# Nanobody substitutions against a YpoC-like protein

The target is a YpoC-like domain-containing protein from Bacillus benzoevorans.

Target sequence: MMKEQRITFFLDEWEKVKDELHGRFSKREQNDVPELMKKGIALFYEMIFWCNKGSVEFSREELEQLDLKPINAVERLSFITSRPSNYHSYVQLTELFIELEKIFSKEQIMKKASKP

Starting nanobody, numbered sequentially along the chain: QVQLVESGGGLVQAGGSLRLSCAASGRTYKPYAMGWFRQAQGKEREFVATINLIRGSTYYTNSVKGRFTISRDDATNTVYLQMNSLKPEDTAIYYCAARPDVPFGGELDESEVDYWGQGTQVTVSS

Modelled complex:
């Protein structure tokens, strides 16, 4: 399957999770926030590895070695995973998705420019 | 905090089957990983199988592929290890393992496990 179509899938799934999280924080209803955040974090890991390797499988150490990642992604993800109920974690996760989408879009443009 | 309660071990003849259970308690939401390791007498503990409870993917060590199946009951945070076509070399203490708060995408290394069960003995006689 094309990498671009798979990326759209991850972003569409994230949008659904993001909308639910927004609703929970807006109503100060924290009960589902950890599970929703864990879904969002898992989607981000799958997306970033897909962008870099064309695979959603990864080992613990590989994150640091990826070429296509947001600035300070390792440190930011460590914070987010340790504090899944924190509103700041939700904000950071949202920013990571936006940044990764921009990085992937830039990579696709560079690939098109180099094709015959 | 997570408490892991194992059951289902025992003595079985070669070629037979056994089903292990592990229930996780002490949390209100799903862990990322639950799975099984085993330790034979005189050997290091080794990875057997894991399941990603958030995404549903499963991973197995090569020696058990096609014979062992890990599965789950999401309502109870319980995982099962169905062990078919058992061989004497499957004899070991089987430990339930959990990594509740950190994502994973493959086999778990022993150092990545946060919580262990007490283990259940599986003995396969010839």
């Amino acid at each position: 399957m094309m990498k671009e179509q798979r990326i759209t899938f991850f972003l569409d799934e994230w949008e659904k999770v993001k909308d639910e999280l927004h609703g929970r924080f807006s109503k100060r209803e924290q009960n589902d926030v950890p599970e929703l955040m864990k879904k969002g974090i898992a989607l981000f890991y799958e997306m970033i590895f897909w962008c870099n390797k064309g695979s959603v499988e990864f080992s613990r150490e590989e994150l640091e070695q990826l070429d296509l990642k947001p600035i300070n992604a390792v440190e930011r993800l460590s914070f987010i995973t340790s504090r899944p109920s924190n509103y700041h974690s939700y904000v950071q996760l949202t920013e990571l998705f936006i940044e990764l989408e921009k990085i992937f879009s830039k990579e696709q443009i560079m690939k098109k420019a180099s094709k015959p | 905090q997570v408490q892991l309660v194992e059951s289902g071990g025992g003595l079985v003849q070669a070629g037979g089957s056994l089903r292990l259970s592990c229930a996780a308690s002490g949390r209100t939401y799903k862990p990322y990983a639950m799975g099984w390791f085993r330790q034979a007498q005189g050997k290091e503990r080794e990875f057997v199988a894991t399941i990603n409870l958030i995404r549903g993917s499963t991973y197995y060590t090569n020696s058990v592929k096609g014979r062992f199946t890990i599965s789950r009951d999401d309502a109870t945070n319980t995982v099962y290890l169905q062990m078919n076509s058992l061989k004497p070399e499957d004899t070991a203490i089987y430990y339930c393992a959990a990594r509740p708060d950190v994502p994973f995408g493959g086999e778990l290394d022993e150092s990545e496990v946060d919580y262990w069960g007490q283990g259940t003995q599986v003995t396969v006689s010839s």

Every structure and binding outcome here is a prediction from computed complexes, not a measurement.

## Lysine 30 to serine, isoleucine 54 to phenylalanine

What happens when CDR1 and CDR2 change together?

Prediction: The model rates binding less likely than for the start. The binder's Lys30 and Ile54 originally touch the target's Glu35, Lys38 and Lys39. The variant has no reliable placement, leaving the cause unclear.

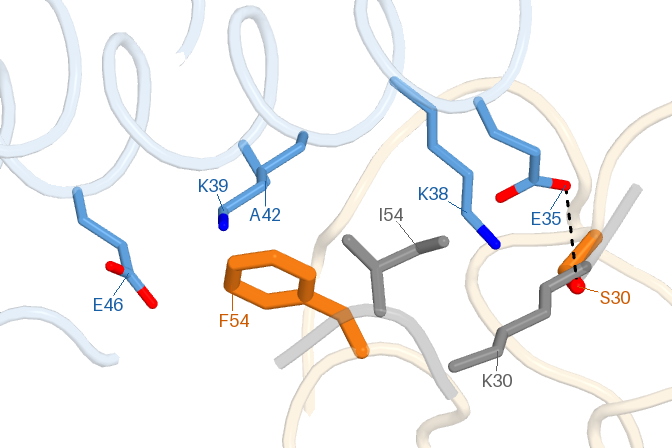
Binder substitutions at 30 and 54 near target Glu35, Lys38 and Lys39, with old side chains gray, new ones orange and target residues blue. Here and below, any dashes link polar atoms that lie close in one sampled model; a bond that most other predictions lack is treated as absent in the text.

## Phenylalanine 104 to leucine, glutamate 112 to histidine

How does this CDR3 pair fare?

Prediction: Binding becomes far less likely, and the modelled pose is uncertain. The binder's Phe104 only grazes target Phe58, but Glu112 makes a salt bridge with target Arg60. Losing that charge may contribute.

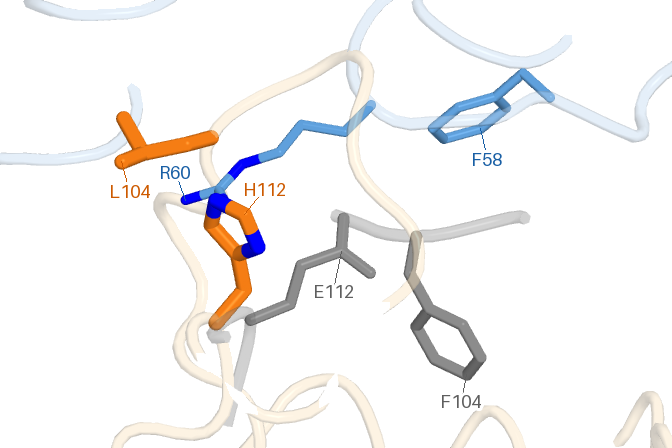
Binder Leu104 and His112 overlaid on the earlier pose, near target Phe58 and Arg60.

## Glycine 105 to arginine

Can this CDR3 position take a long, positive side chain?

Prediction: The design is much less likely to bind. The binder's Gly105 shares a backbone hydrogen bond with target Phe58. Arginine yields no dependable pose and may disturb that close approach in this setting.

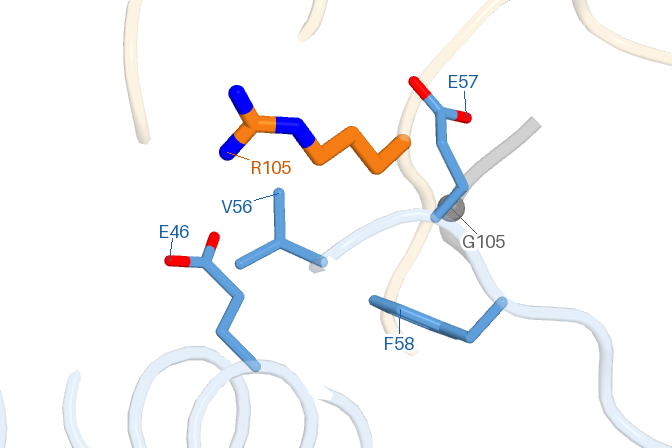
Glycine 105 to arginine, near target Glu46 and Phe58.

## Isoleucine 54 to phenylalanine

What does the aromatic ring do alone?

Prediction: It lowers the modelled chance of binding. The binder's Ile54 rests against target Lys38 and Lys39. With phenylalanine the pose is uncertain, so contacts cannot explain the loss.

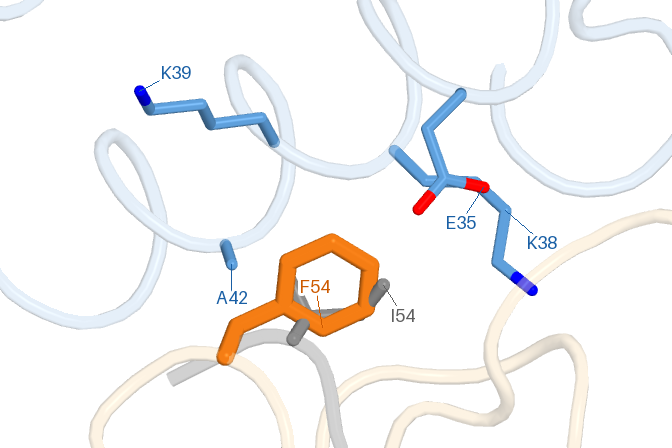
Isoleucine 54 to phenylalanine, near target Lys38 and Lys39.

## Lysine 30 to serine

And serine alone?

Prediction: Binding is about as likely as before. The binder's Ser30 keeps the backbone hydrogen bond to target Lys38 and replaces packing against target Glu35 with hydrogen bonds, apparently an even trade. The start remains the best design so far.

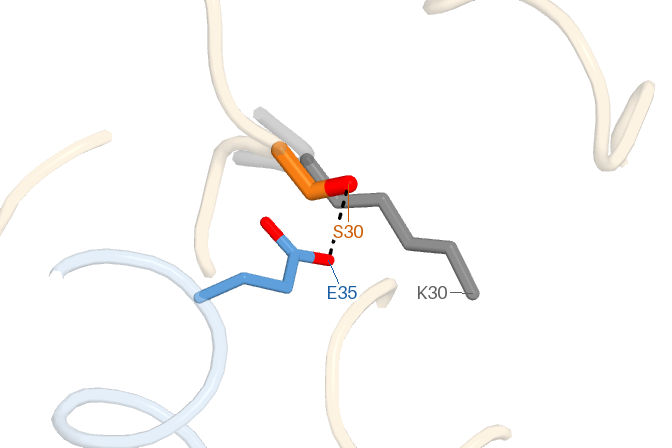
Lysine 30 to serine, beside target Glu35.

## Isoleucine 54 to phenylalanine, glycine 105 to arginine

Do these two behave differently together?

Prediction: By the model, the pair is far less likely to bind than the start. No trustworthy pose shows what replaces the original contacts with target Lys38, Lys39 and Phe58.

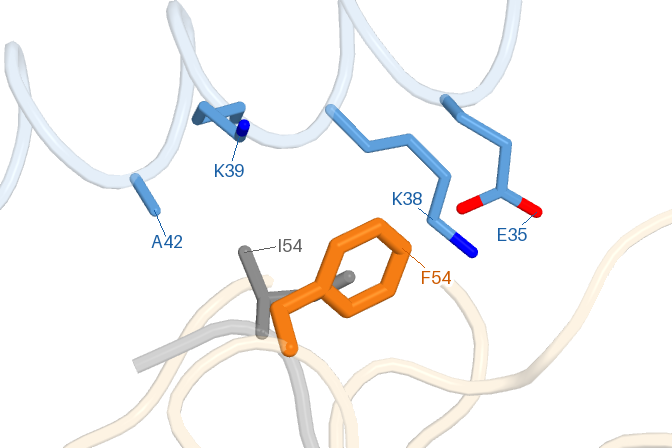
Isoleucine 54 to phenylalanine, near target Lys38, Lys39 and Ala42.

## Tyrosine 32 to aspartate, serine 111 to glutamate

What about extra negative charge in CDR1 and CDR3?

Prediction: The chance of binding falls sharply, with no settled pose. The binder's Tyr32 lies against target Lys38 and hydrogen bonds to its backbone, while Ser111 only brushes target Arg60. Removing the ring is a plausible, unisolated cause.

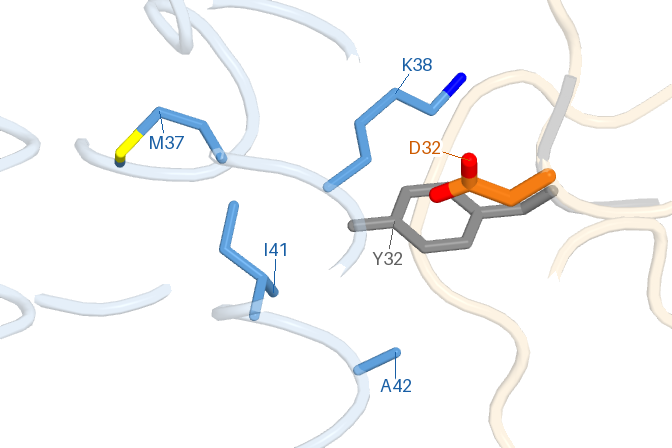
Binder Asp32 overlaid on the earlier pose, near target Lys38, Ile41 and Ala42.

## Lysine 30 to serine, arginine 55 to isoleucine, glycine 105 to arginine

What follows from changing all three loops?

Prediction: Binding is far less likely than for the start. The binder's Arg55 touches target Ala42 and Leu43 and forms a salt bridge with target Glu46. Isoleucine gives up that bridge, and the model cannot reliably place the variant.

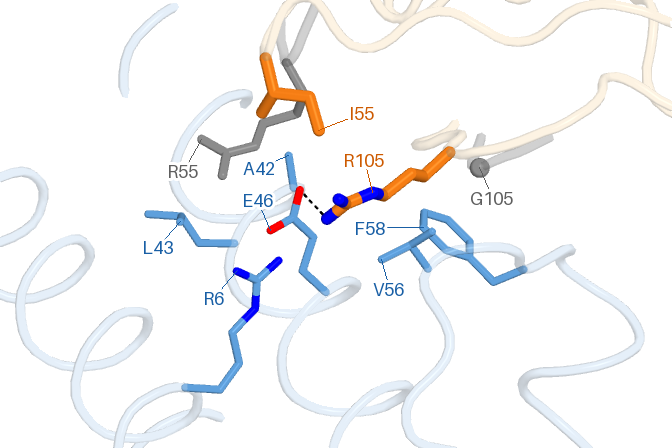
Binder substitutions at 55 and 105, near target Ala42, Leu43, Glu46 and Phe58.

## Isoleucine 54 to phenylalanine, arginine 55 to isoleucine, glycine 105 to arginine

How does this trio compare with the start?

Prediction: It is more likely to bind and becomes the best design so far. The binder's Phe54 extends its contacts to target Glu35 and Ala42, while Ile55 still covers target Ala42, Leu43 and Glu46. Arg105 trades the backbone bond to target Phe58 for one to target Gly54, lies against target Tyr45 and Phe49, and forms salt bridges with target Glu46 and Glu61.

In effect, Glu46 changes arginine partners. The same design with Arg55 fared much worse, suggesting that two arginines compete there. Ile55 and Arg105 also fared poorly alongside Ser30 and Ile54, so the gain appears to depend on the combination.

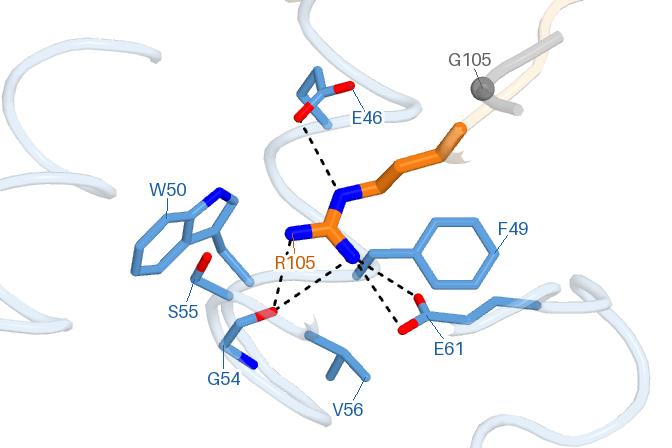
Glycine 105 to arginine, among target Glu46, Phe49, Gly54 and Glu61.

## Isoleucine 55 to arginine, proline 103 to leucine

What if arginine returns alongside another CDR3 substitution?

Prediction: Binding is much less likely than for the best design so far, and the pose is unresolved. The two arginines may compete again, but the binder also loses Pro103, a rigid residue nestled against target Ile41 and Tyr45.

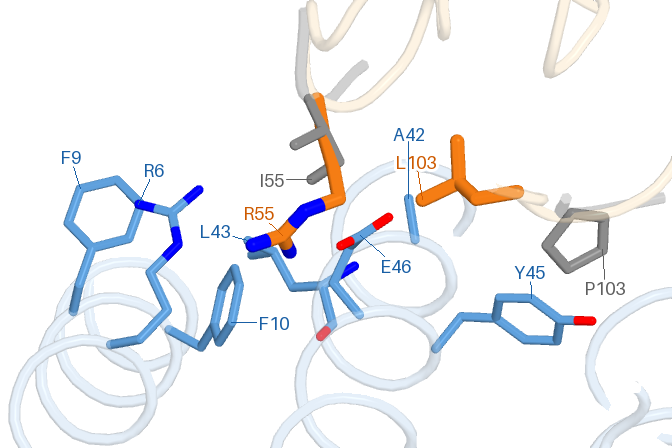
Binder Arg55 and Leu103 overlaid on the earlier pose, near target Ala42, Tyr45 and Glu46.

## Tyrosine 32 to glutamate, glutamate 112 to valine

Can an acid leave CDR3 while another enters CDR1?

Prediction: The model finds binding far less likely and gives no firm pose. The binder loses both the ring touching target Lys38, Ile41 and Ala42 and the charge paired with target Arg60. Either could matter.

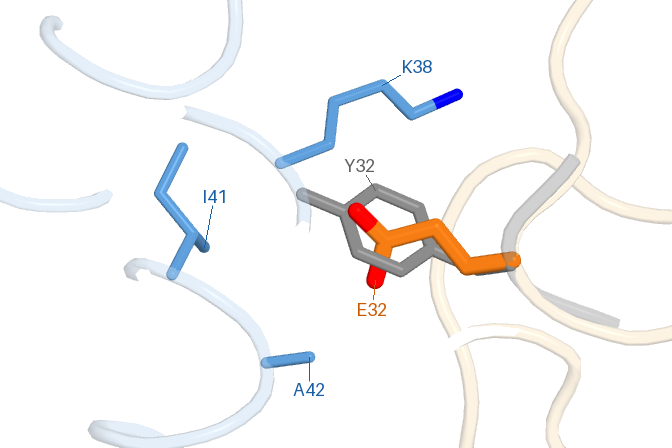
Binder Glu32 overlaid on the earlier pose, near target Lys38, Ile41 and Ala42.

## Leucine 53 to tryptophan, aspartate 109 to serine

Do positions with little target contact matter?

Prediction: This design is more likely to bind, and both substitutions carry forward. The contacts do not explain why. Binder position 53 in CDR2 makes no consistent contact before or after, and 109 in CDR3 still just skims target Arg60. The binder's Tyr32 even loses its hydrogen bond to target Lys38.

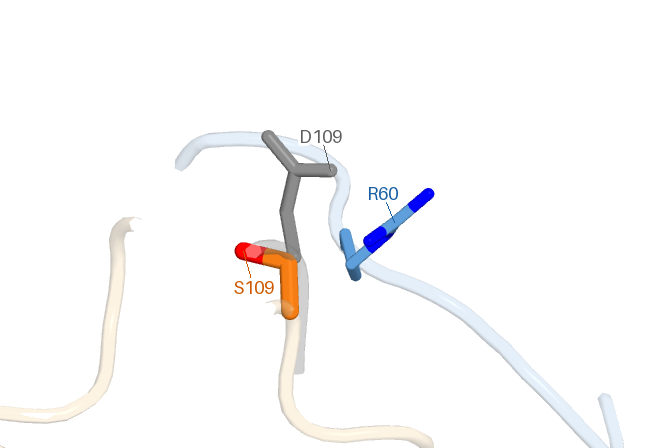
Aspartate 109 to serine, near target Arg60.

## Lysine 30 to serine

How does serine fare in the present background?

Prediction: Binding is now more likely, so Ser30 stays. It again hydrogen bonds to target Glu35 and Lys38, and the binder's Phe54 picks up contact with Glu35. The smaller side chain may make room for that ring, which was absent when serine alone was neutral.

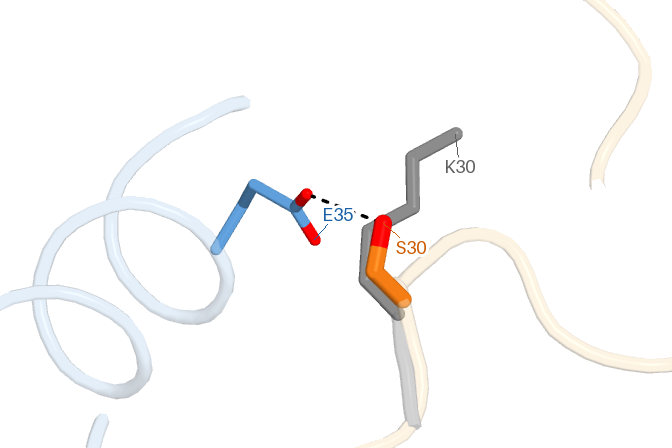
Lysine 30 to serine, next to target Glu35.

## Proline 100 to glutamate, glutamate 107 to glutamine

What comes of moving a negative charge within CDR3?

Prediction: The modelled chance of binding rises, giving a new best design so far. The binder's Glu100 keeps proline's backbone hydrogen bond to target Lys38. Gln107 stays against target Phe58 and adds a backbone hydrogen bond to target Arg60. That bond may help, though neither substitution is tested alone.

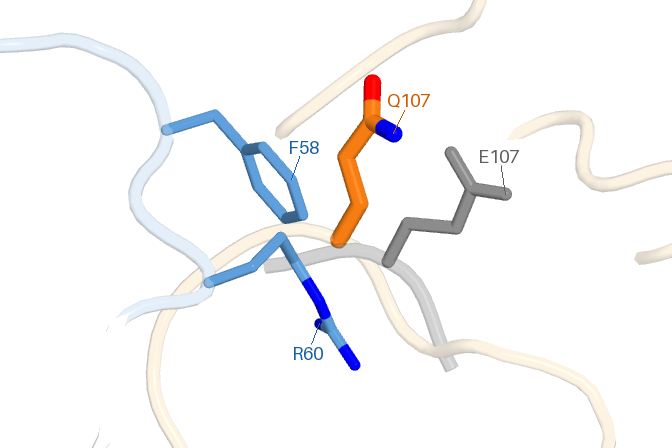
Glutamate 107 to glutamine, near target Phe58 and Arg60.

## Proline 31 to tyrosine, isoleucine 55 to asparagine

What about a ring in CDR1 and an amide in CDR2?

Prediction: This variant is far less likely to bind and lacks a reliable pose. The binder's Pro31 hardly meets target Lys38 but may shape its loop. Polar asparagine may also suit target Ala42 and Leu43 less well than isoleucine.

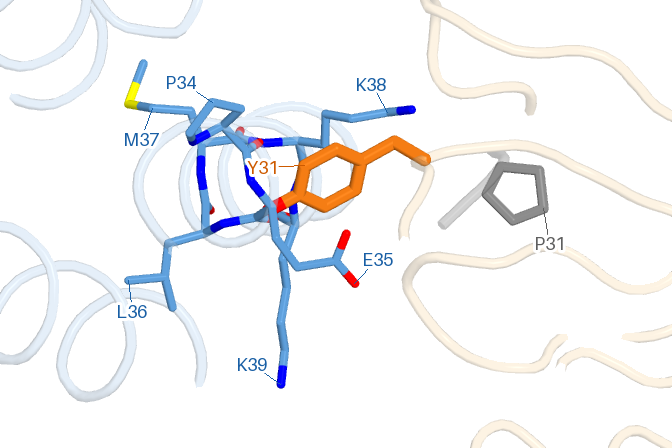
Binder Tyr31 overlaid on the earlier pose, near target Glu35 and Lys38.

## Tyrosine 29 to phenylalanine, isoleucine 55 to aspartate

What if CDR1 loses a hydroxyl and CDR2 gains an acid?

Prediction: Binding becomes much less likely. The binder's Asp55 brings negative charge near target Glu46, probably causing repulsion, while Phe29 loses tyrosine's contacts with target Pro34 and Glu35. The pose shifts, and binder Glu100 replaces Asp101 as target Lys38's salt-bridge partner.

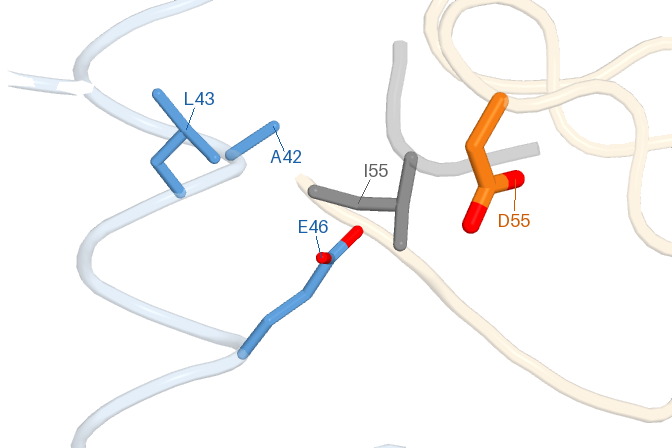
Isoleucine 55 to aspartate, near target Ala42, Leu43 and Glu46.

## Tyrosine 29 to asparagine, phenylalanine 54 to tryptophan

How does removing one ring and enlarging another play out?

Prediction: The model makes this design less likely to bind. The binder's Asn29 leaves target Pro34 and Glu35 to hydrogen bond with target Lys38, while Trp54 reaches nothing new. Binder Gln107 loses its bond to target Arg60, and binder Arg99 approaches that like charge. Neither substitution carries forward.

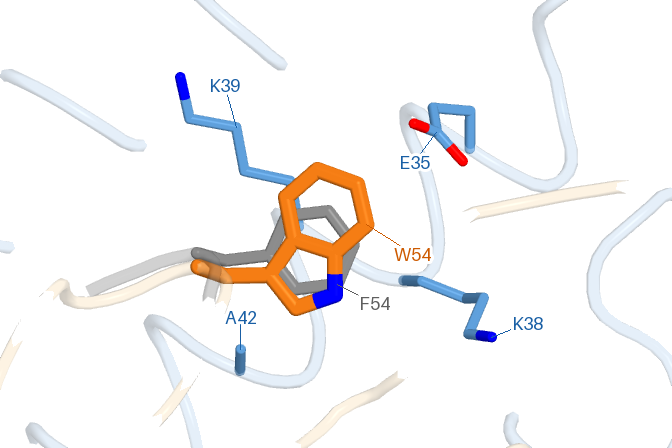
Phenylalanine 54 to tryptophan, near target Glu35, Lys38, Lys39 and Ala42.

## What this target wants

The best design overall carries Ser30, Trp53, Phe54, Ile55, Glu100, Arg105, Gln107 and Ser109. By the model, it is far more likely to bind than the start, and its interface is predicted with confidence.

Final sequence: QVQLVESGGGLVQAGGSLRLSCAASGRTYSPYAMGWFRQAQGKEREFVATINWFIGSTYYTNSVKGRFTISRDDATNTVYLQMNSLKPEDTAIYYCAAREDVPFRGQLSESEVDYWGQGTQVTVSS

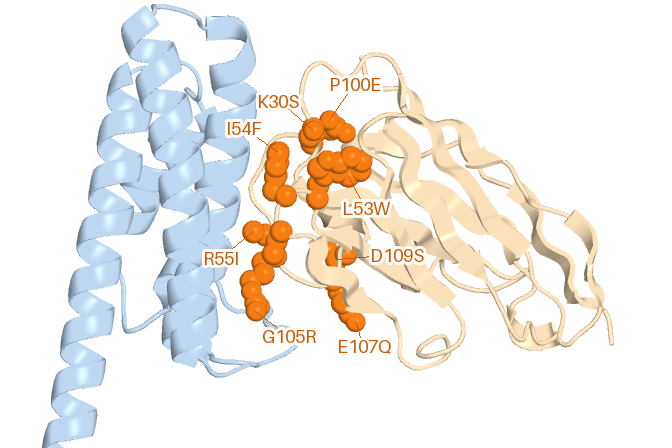
The final complex, with the target pale blue, the binder pale orange and substituted side chains as orange spheres.

The predictions favor covering the target's helical surface from Pro34 to Tyr45 with the binder's aromatic Tyr29, Tyr32 and Phe54 and nonpolar Ile55 and Pro103. A small hydrogen-bonding residue at binder position 30 suits target Glu35 in this setting.

They also favor matched charges: binder Arg105 with target Glu46, Asp101 with target Lys38, Glu112 with target Arg60, and framework Lys65 with target Glu57. Binder Gln107 adds contact with the target's loop at Phe58 and Arg60.

The modelled results argue against acids at binder positions 32 and 55, arginines at both 55 and 105, and removing the charge at 112, although these lessons come largely from combined substitutions. Above all, they favor treating 54, 55 and 105 as a unit: Phe54 and Arg105 each lower the predicted chance of binding alone, yet raise it together with Ile55.